The target was excisionase from Alphaproteobacteria.

Target sequence: MSDHSQSSKPVRLLTPQETAAFLSVSVRTVQRLVSAGDLHAVRISKSMRFRMDDLLHFVDRNDWS

Starting minibinder: SKVDILVAIVMDVANEFGLSPAMKSGVAIGIEHYPTDKGLIRMLRALAKKNPRARAFLLELTRKARAEFIANGFKSLYDKLDKMLNQ

A model of the two together, with the target as the first chain:
């Protein structure tokens, strides 16, 4: 059986829709946060994608009650 | 794997609770990304703080899946999650 003991799977990125759901905002707001430089996005061709680490960093910096 | 078991436990409750597809995917990604209790609790705390529906889901998760968490070796994680939500 094939054994990939070094299976470093790429960390799955979130779509704008998943990010918006996580942050409880609209996708439009996610886009504005990216444009303002407040939320880091990874650009893949025609799409934006988000690392969970970047979402948590954003939440930590911009902790609104 | 242990992560796969945790995702399965969580998704059973997520489906019953009626989380949106986007939220279910985001939670699964978060669990897969943070396999340690510390990282996972940090992620879940941030989620619960920013998303009231997610907080309600996590409360339901602790009520419905307690036995499953304990039986599958997630007692420490369960205790931290329960403490986070009820303290």
């Amino acid at each position: 059986m094939s054994d990939h003991s070094q299976s470093s799977k790429p960390v799955r990125l979130l779509t704008p829709q998943e990010t918006a759901a996580f942050l409880s905002v609209s996708v439009r707001t996610v886009q504005r946060l990216v444009s303002a430089g407040d939320l880091h996005a990874v650009r893949i061709s025609k799409s934006m994608r988000f690392r969970m680490d970047d979402l948590l960093h954003f939440v930590d910096r911009n902790d609104w009650s | 794997s242990k992560v796969d078991i945790l995702v399965a436990i969580v998704m059973d409750v997520a489906n019953e609770f009626g989380l949106s597809p986007a939220m279910k995917s985001g939670v699964a990604i978060g669990i897969e990304h943070y396999p340690t209790d510390k990282g996972l609790i940090r992620m879940l705390r941030a989620l619960a703080k920013k998303n009231p529906r997610a907080r309600a889901f996590l409360l339901e998760l602790t009520r419905k899946a307690r036995a499953e968490f304990i039986a599958n070796g997630f007692k420490s994680l369960y205790d931290k999650l329960d403490k986070m939500l009820n303290q």

All structures and binding outcomes here were predicted by computation, not measured.

## Step 1

Binder lysine 50, which lay against target Leu23 and Val59, was mutated to alanine. With this mutation, the target was predicted to find the binder a looser partner, and the starting design remained the incumbent. The variant could not be placed reliably, so its contacts offered no explanation.

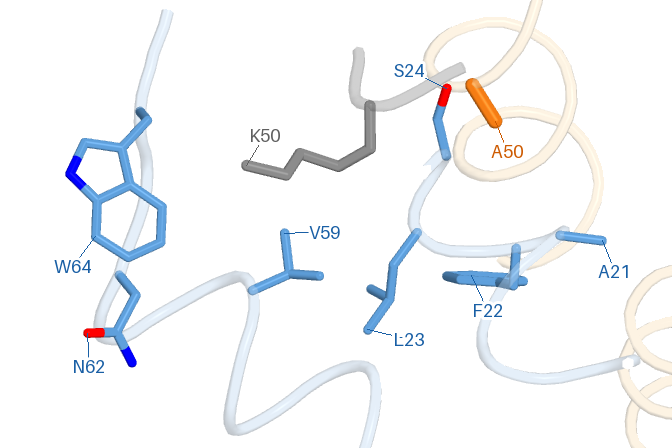
Lysine 50 (gray) to alanine (orange), overlaid on the earlier pose, with target residues including Leu23 and Val59 in blue. Throughout, dashed lines are the polar contacts of just the one model drawn; the description keeps to bonds found in a majority of the models.

## Step 2

Binder serine 25, on helix 2 against target Glu18, was mutated to methionine. The variant was a weaker predicted binder than the incumbent and was dropped. No dependable pose emerged, leaving the cause open.

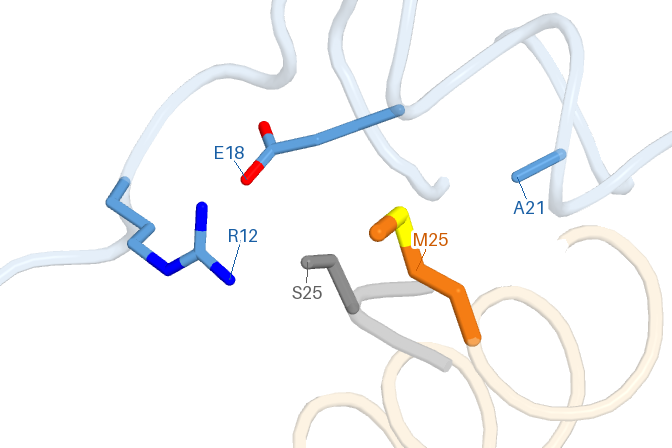
Serine 25 to methionine, with target Arg12, Glu18 and Ala21.

## Step 3

Binder isoleucine 29, resting on target Arg12 and Leu14, was mutated to tryptophan. Against the incumbent, the prediction came back worse, and isoleucine stayed. The pose was uncertain, though the large ring may have been hard to accommodate.

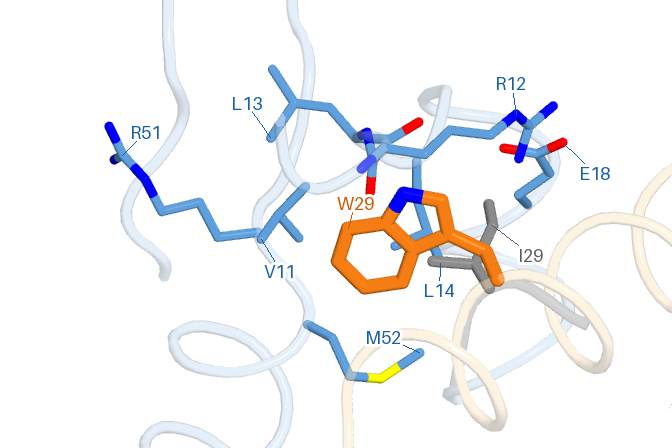
Isoleucine 29 to tryptophan, overlaid on the earlier pose, near target Arg12 and Leu14.

## Step 4

Binder histidine 33, which touched target Met52 and Asp53 and hydrogen-bonded to the latter, was mutated to asparagine. As a result, predicted affinity rose sharply, and the variant became the incumbent. Asn33 sat against target Val11, and binder Tyr34 gained a hydrogen bond to the backbone of target Asp53. Removing the ring may have let this region settle more closely.

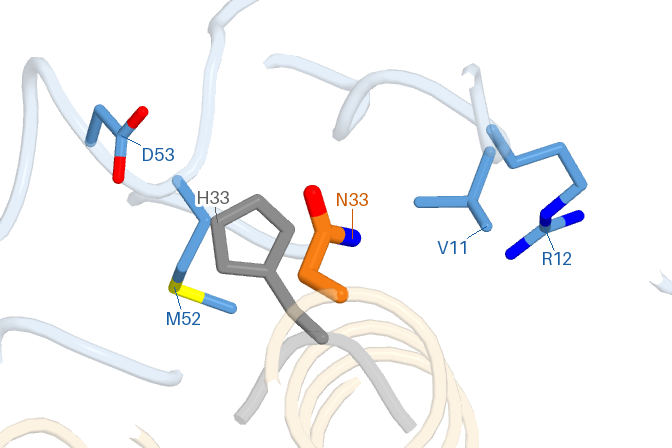
Histidine 33 to asparagine, with target Val11, Arg12, Met52 and Asp53.

## Step 5

Binder lysine 50 to alanine was tried again, now alongside Asn33, with the lysine still contacting target Leu23 and Val59. The target was predicted to find this a far tighter partner, and the mutation was kept. Ala50 retained the Leu23 contact, and binder Asn33 gained a hydrogen bond to the backbone of target Arg12. The contrast with step 1 suggested that the shorter side chain helped only once Asn33 had altered how the binder sat.

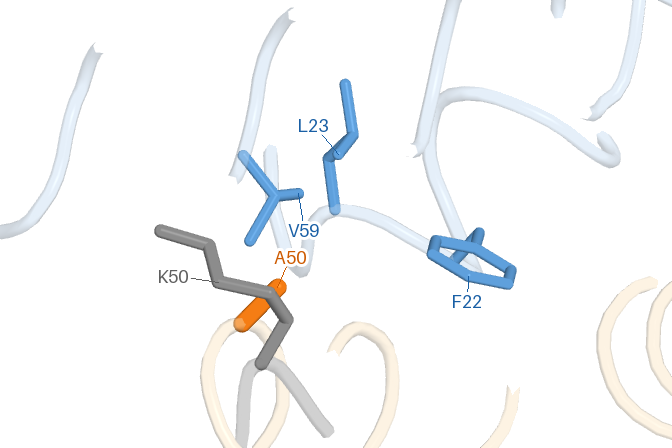
Lysine 50 to alanine, with target Phe22, Leu23 and Val59.

## Step 6

Binder methionine 11, on helix 1 with no consistent target contact, was mutated to leucine. The variant was a much weaker predicted binder and was discarded. Leucine made no lasting contact either, so the interface did not explain the loss. Its branching may have disturbed the binder's own packing.

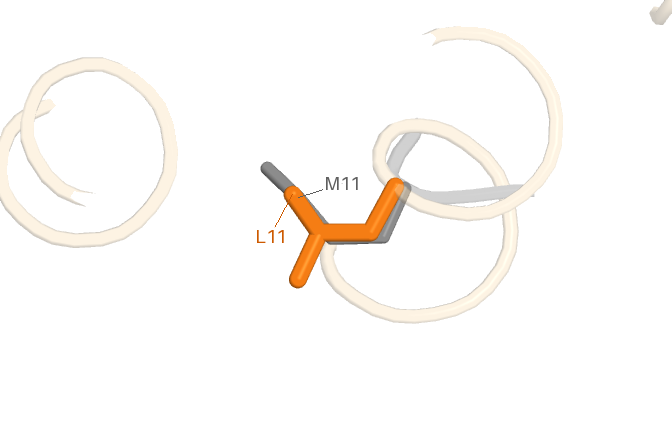
Methionine 11 to leucine, with no target residue near enough to draw.

## Step 7

Binder glycine 26, which only grazed target Leu14, Glu18 and Met52, was mutated to valine. The computed comparison came out better, making this the incumbent. Val26 pressed against target Glu18 and Phe22, probably filling space that glycine had left empty. Binder Ile29, Asn33 and Ala46 picked up target Met52, Val11 and Phe22, respectively, while binder Ala22 lost target Glu18.

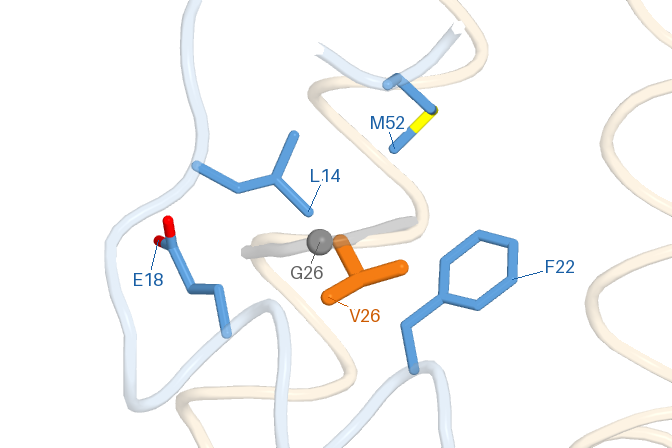
Glycine 26 to valine, with target Leu14, Glu18, Phe22 and Met52.

## Step 8

Binder methionine 43, on helix 3 among target Phe22, Met52 and Leu56, was mutated to isoleucine. Much predicted affinity was lost, so methionine stayed. Ile43 missed Phe22, while binder Glu32 and Ala46 lost their packing against target Arg12 and Leu56, respectively. A long, flexible chain probably spanned this hydrophobic patch better than a short, branched one.

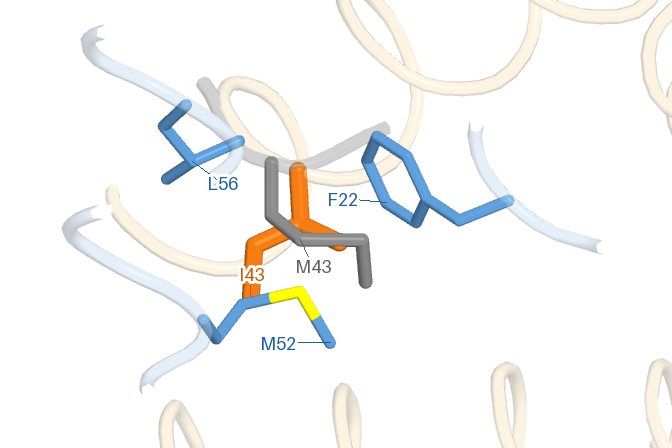
Methionine 43 to isoleucine, with target Phe22, Met52 and Leu56.

## Step 9

Binder proline 35, in a loop against target Lys9, was mutated to glutamate. The target was predicted to find this an essentially unchanged partner, and the incumbent stood. Glu35 only brushed target Ser8 and Lys9, forming no salt bridge. Binder Glu32 lost its packing with target Arg12, and binder Tyr34 its backbone bond to target Asp53, apparently at little cost.

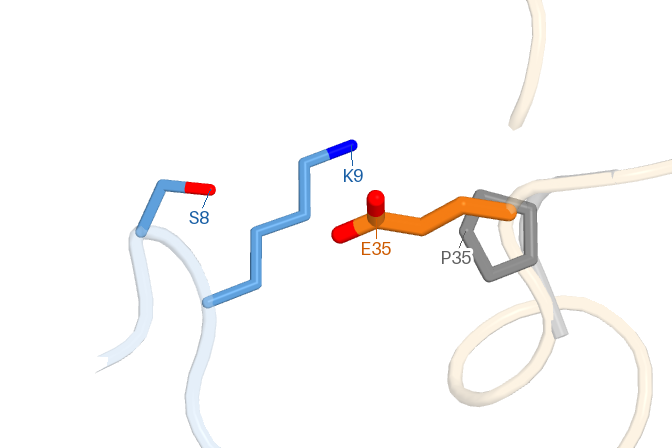
Proline 35 to glutamate, with target Ser8 and Lys9.

## Step 10

Binder alanine 46, touching target Phe22, Leu56 and Val59, was mutated to tryptophan. The variant roughly matched the incumbent in predicted binding and was not kept. Trp46 traded Phe22 for target Asp60, and binder Arg42 lost its salt bridge to that aspartate. Gains and losses may have cancelled.

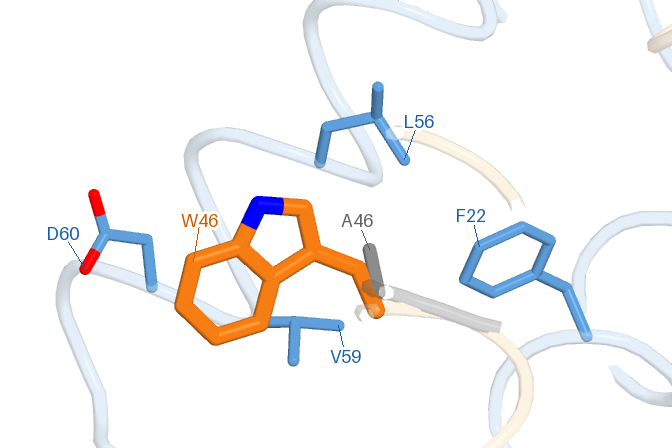
Alanine 46 to tryptophan, with target Phe22, Leu56, Val59 and Asp60.

## Step 11

Binder asparagine 33, which touched target Val11 and hydrogen-bonded to the Arg12 backbone, was mutated to glutamine. The prediction came back about equivalent, and asparagine stayed. Gln33 made only glancing contacts, binder Ala22 regained target Glu18, and binder Glu32 lost its packing with target Arg12. The gain in step 4 may therefore have owed more to removing histidine than to asparagine's particular contacts.

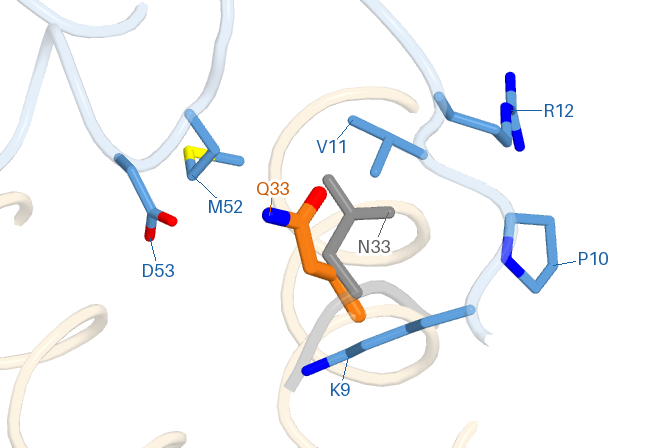
Asparagine 33 to glutamine, near target Val11, Arg12, Met52 and Asp53.

## Step 12

Binder isoleucine 29, now against target Arg12, Leu14 and Met52, was mutated to tyrosine. Predicted affinity fell as a result, and the mutation was dropped. Tyr29 kept those neighbors and hydrogen-bonded to the Arg12 backbone, but binder Asn33 lost its own bond there, and binder Glu32 lost its packing and salt bridge with Arg12. As with tryptophan, an aromatic ring seemed too bulky here.

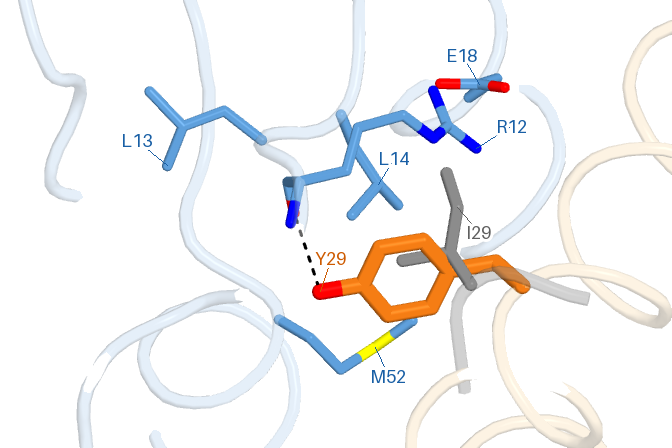
Isoleucine 29 to tyrosine, near target Arg12, Leu14 and Met52.

## Step 13

Binder arginine 42, which lay on target Leu56 and formed a salt bridge with Asp60, was mutated to asparagine. The target was expected to hold this partner about as tightly, so the incumbent remained. Asn42 merely skimmed Leu56, suggesting that the salt bridge had contributed little.

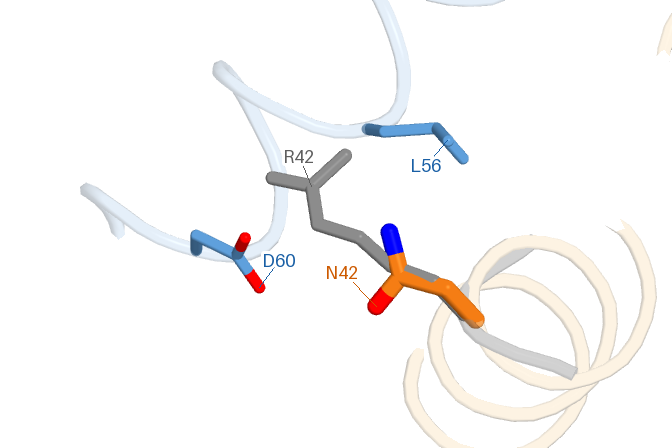
Arginine 42 to asparagine, with target Leu56 and Asp60.

## Step 14

Binder leucine 47, against target Phe22, was mutated to tyrosine. The variant was much like the incumbent in modelled binding and was not adopted. Tyr47 still met Phe22, while binder Met23 and Met43 lost target Ala21 and Phe22, respectively. The ring may have compensated for the packing it displaced.

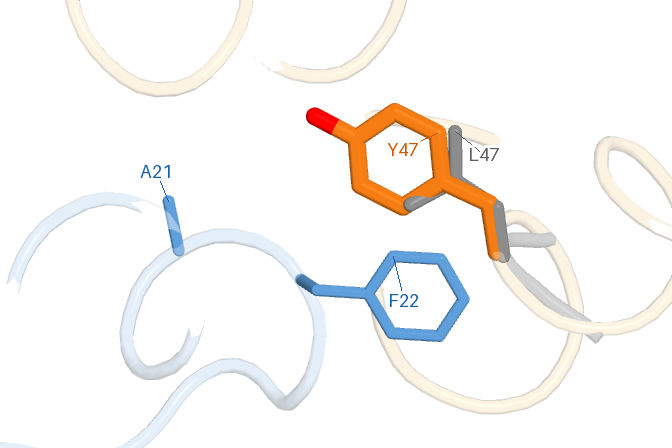
Leucine 47 to tyrosine, with target Ala21 and Phe22.

## Step 15

Binder proline 35, still against target Lys9, was mutated to asparagine. The computed comparison was about even, and proline stayed. Asn35 had no persistent target contact, and binder Tyr34 lost its bond to the backbone of target Asp53. As in step 9, both interactions appeared dispensable.

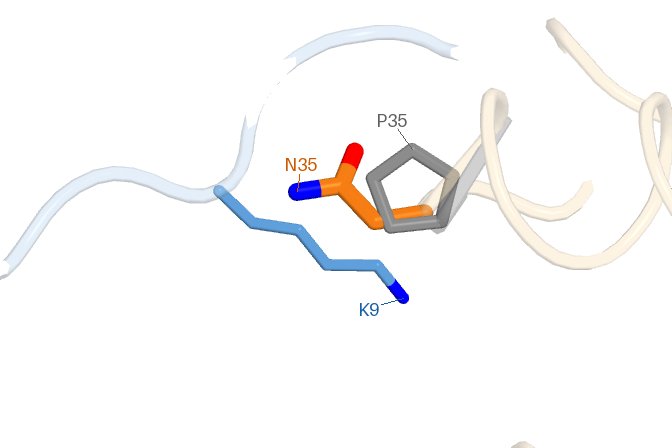
Proline 35 to asparagine, with target Lys9.

## Step 16

Binder leucine 40, on helix 3 without a stable target contact, was mutated to lysine. Predicted affinity was essentially neither gained nor lost, and leucine was retained. Lys40 also stayed off the target, which may explain the tolerance, although binder Glu32 and Met43 lost packing against target Arg12 and Phe22, respectively.

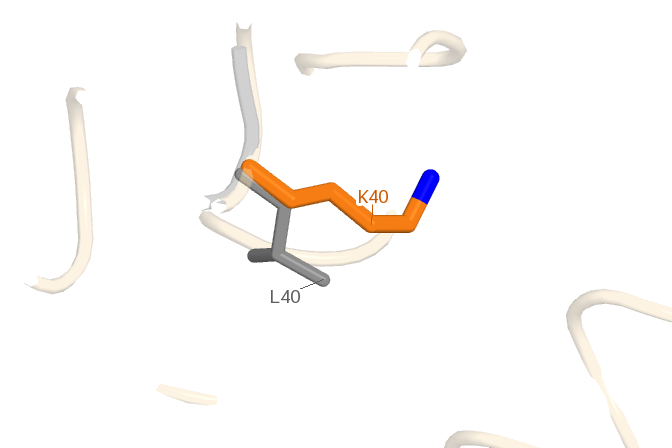
Leucine 40 to lysine, with no target residue near enough to draw.

## Step 17

Binder glutamate 32, packed against and salt-bridged to target Arg12, was mutated to tyrosine. The target was predicted to find this a comparable partner, and the incumbent held. Tyr32 only grazed target Lys9. The charge pair had probably added little, as is common when water competes for both partners.

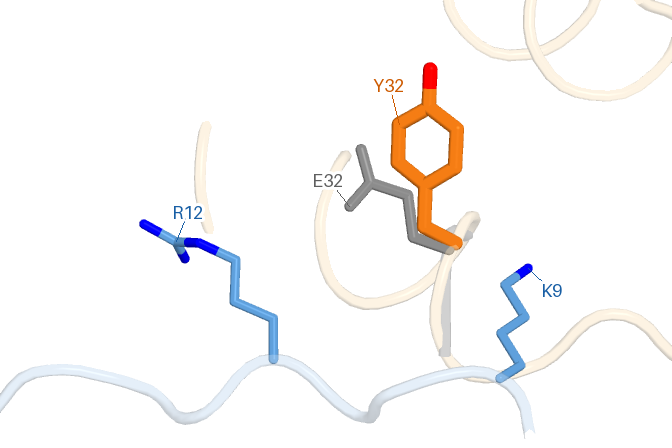
Glutamate 32 to tyrosine, with target Lys9 and Arg12.

## Step 18

Binder glycine 30, on helix 2 in faint contact with target Met52, was mutated to tryptophan. The variant was a far weaker predicted binder and was rejected. Trp30 lay against Met52, but binder Glu32 lost both interactions with target Arg12, and binder Asn33 lost target Val11. The ring probably wedged the helix away from the target.

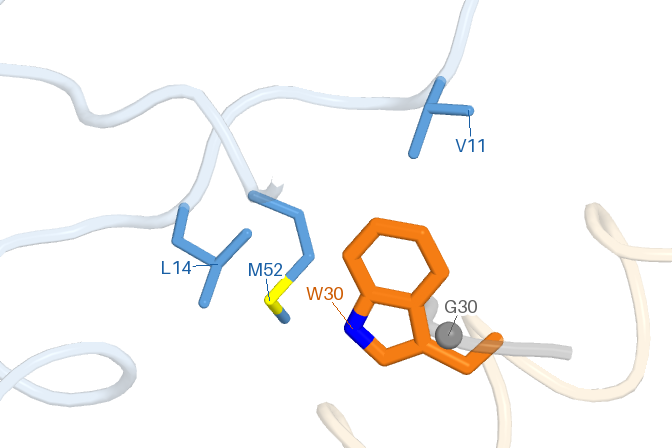
Glycine 30 to tryptophan, with target Val11, Leu14 and Met52.

## Resulting design

The best design carried histidine 33 to asparagine, lysine 50 to alanine and glycine 26 to valine. It was predicted to bind far better than the start, with a confidently modelled interface.

Final sequence: SKVDILVAIVMDVANEFGLSPAMKSVVAIGIENYPTDKGLIRMLRALAKANPRARAFLLELTRKARAEFIANGFKSLYDKLDKMLNQ

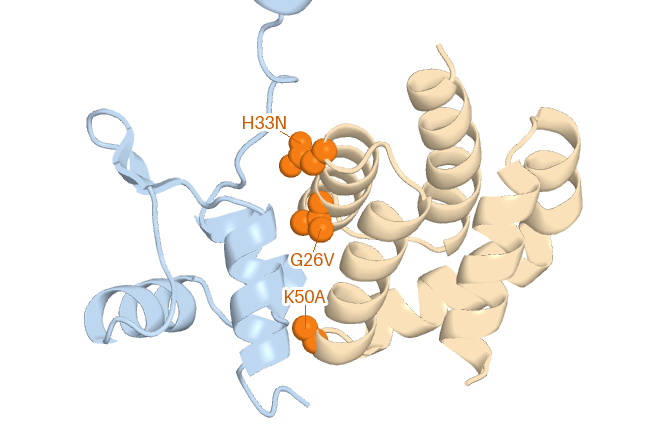
The final complex, with the target pale blue, the binder pale orange and side chains that differ from the start as orange spheres.

The predictions favored a binder whose helices 2 and 3 covered the target's hydrophobic surface at Leu14, Phe22, Leu23, Met52, Leu56 and Val59. On the binder, that meant compact aliphatic residues at 26 and 29, flexible methionine at 43, an amide in place of histidine at 33 and, with Asn33 present, alanine at 50. Binder Tyr34 and Asn51 hydrogen-bonded to target Asp53 and the Ala21 backbone, respectively, but were never varied.

Binder positions 32, 35, 40, 42, 46 and 47 tolerated the mutations tried, and neither salt bridge appeared essential. The predictions disfavored aromatic rings at 29, tryptophan in place of Gly30, isoleucine at 43, leucine at 11 and, in the starting design, methionine at 25.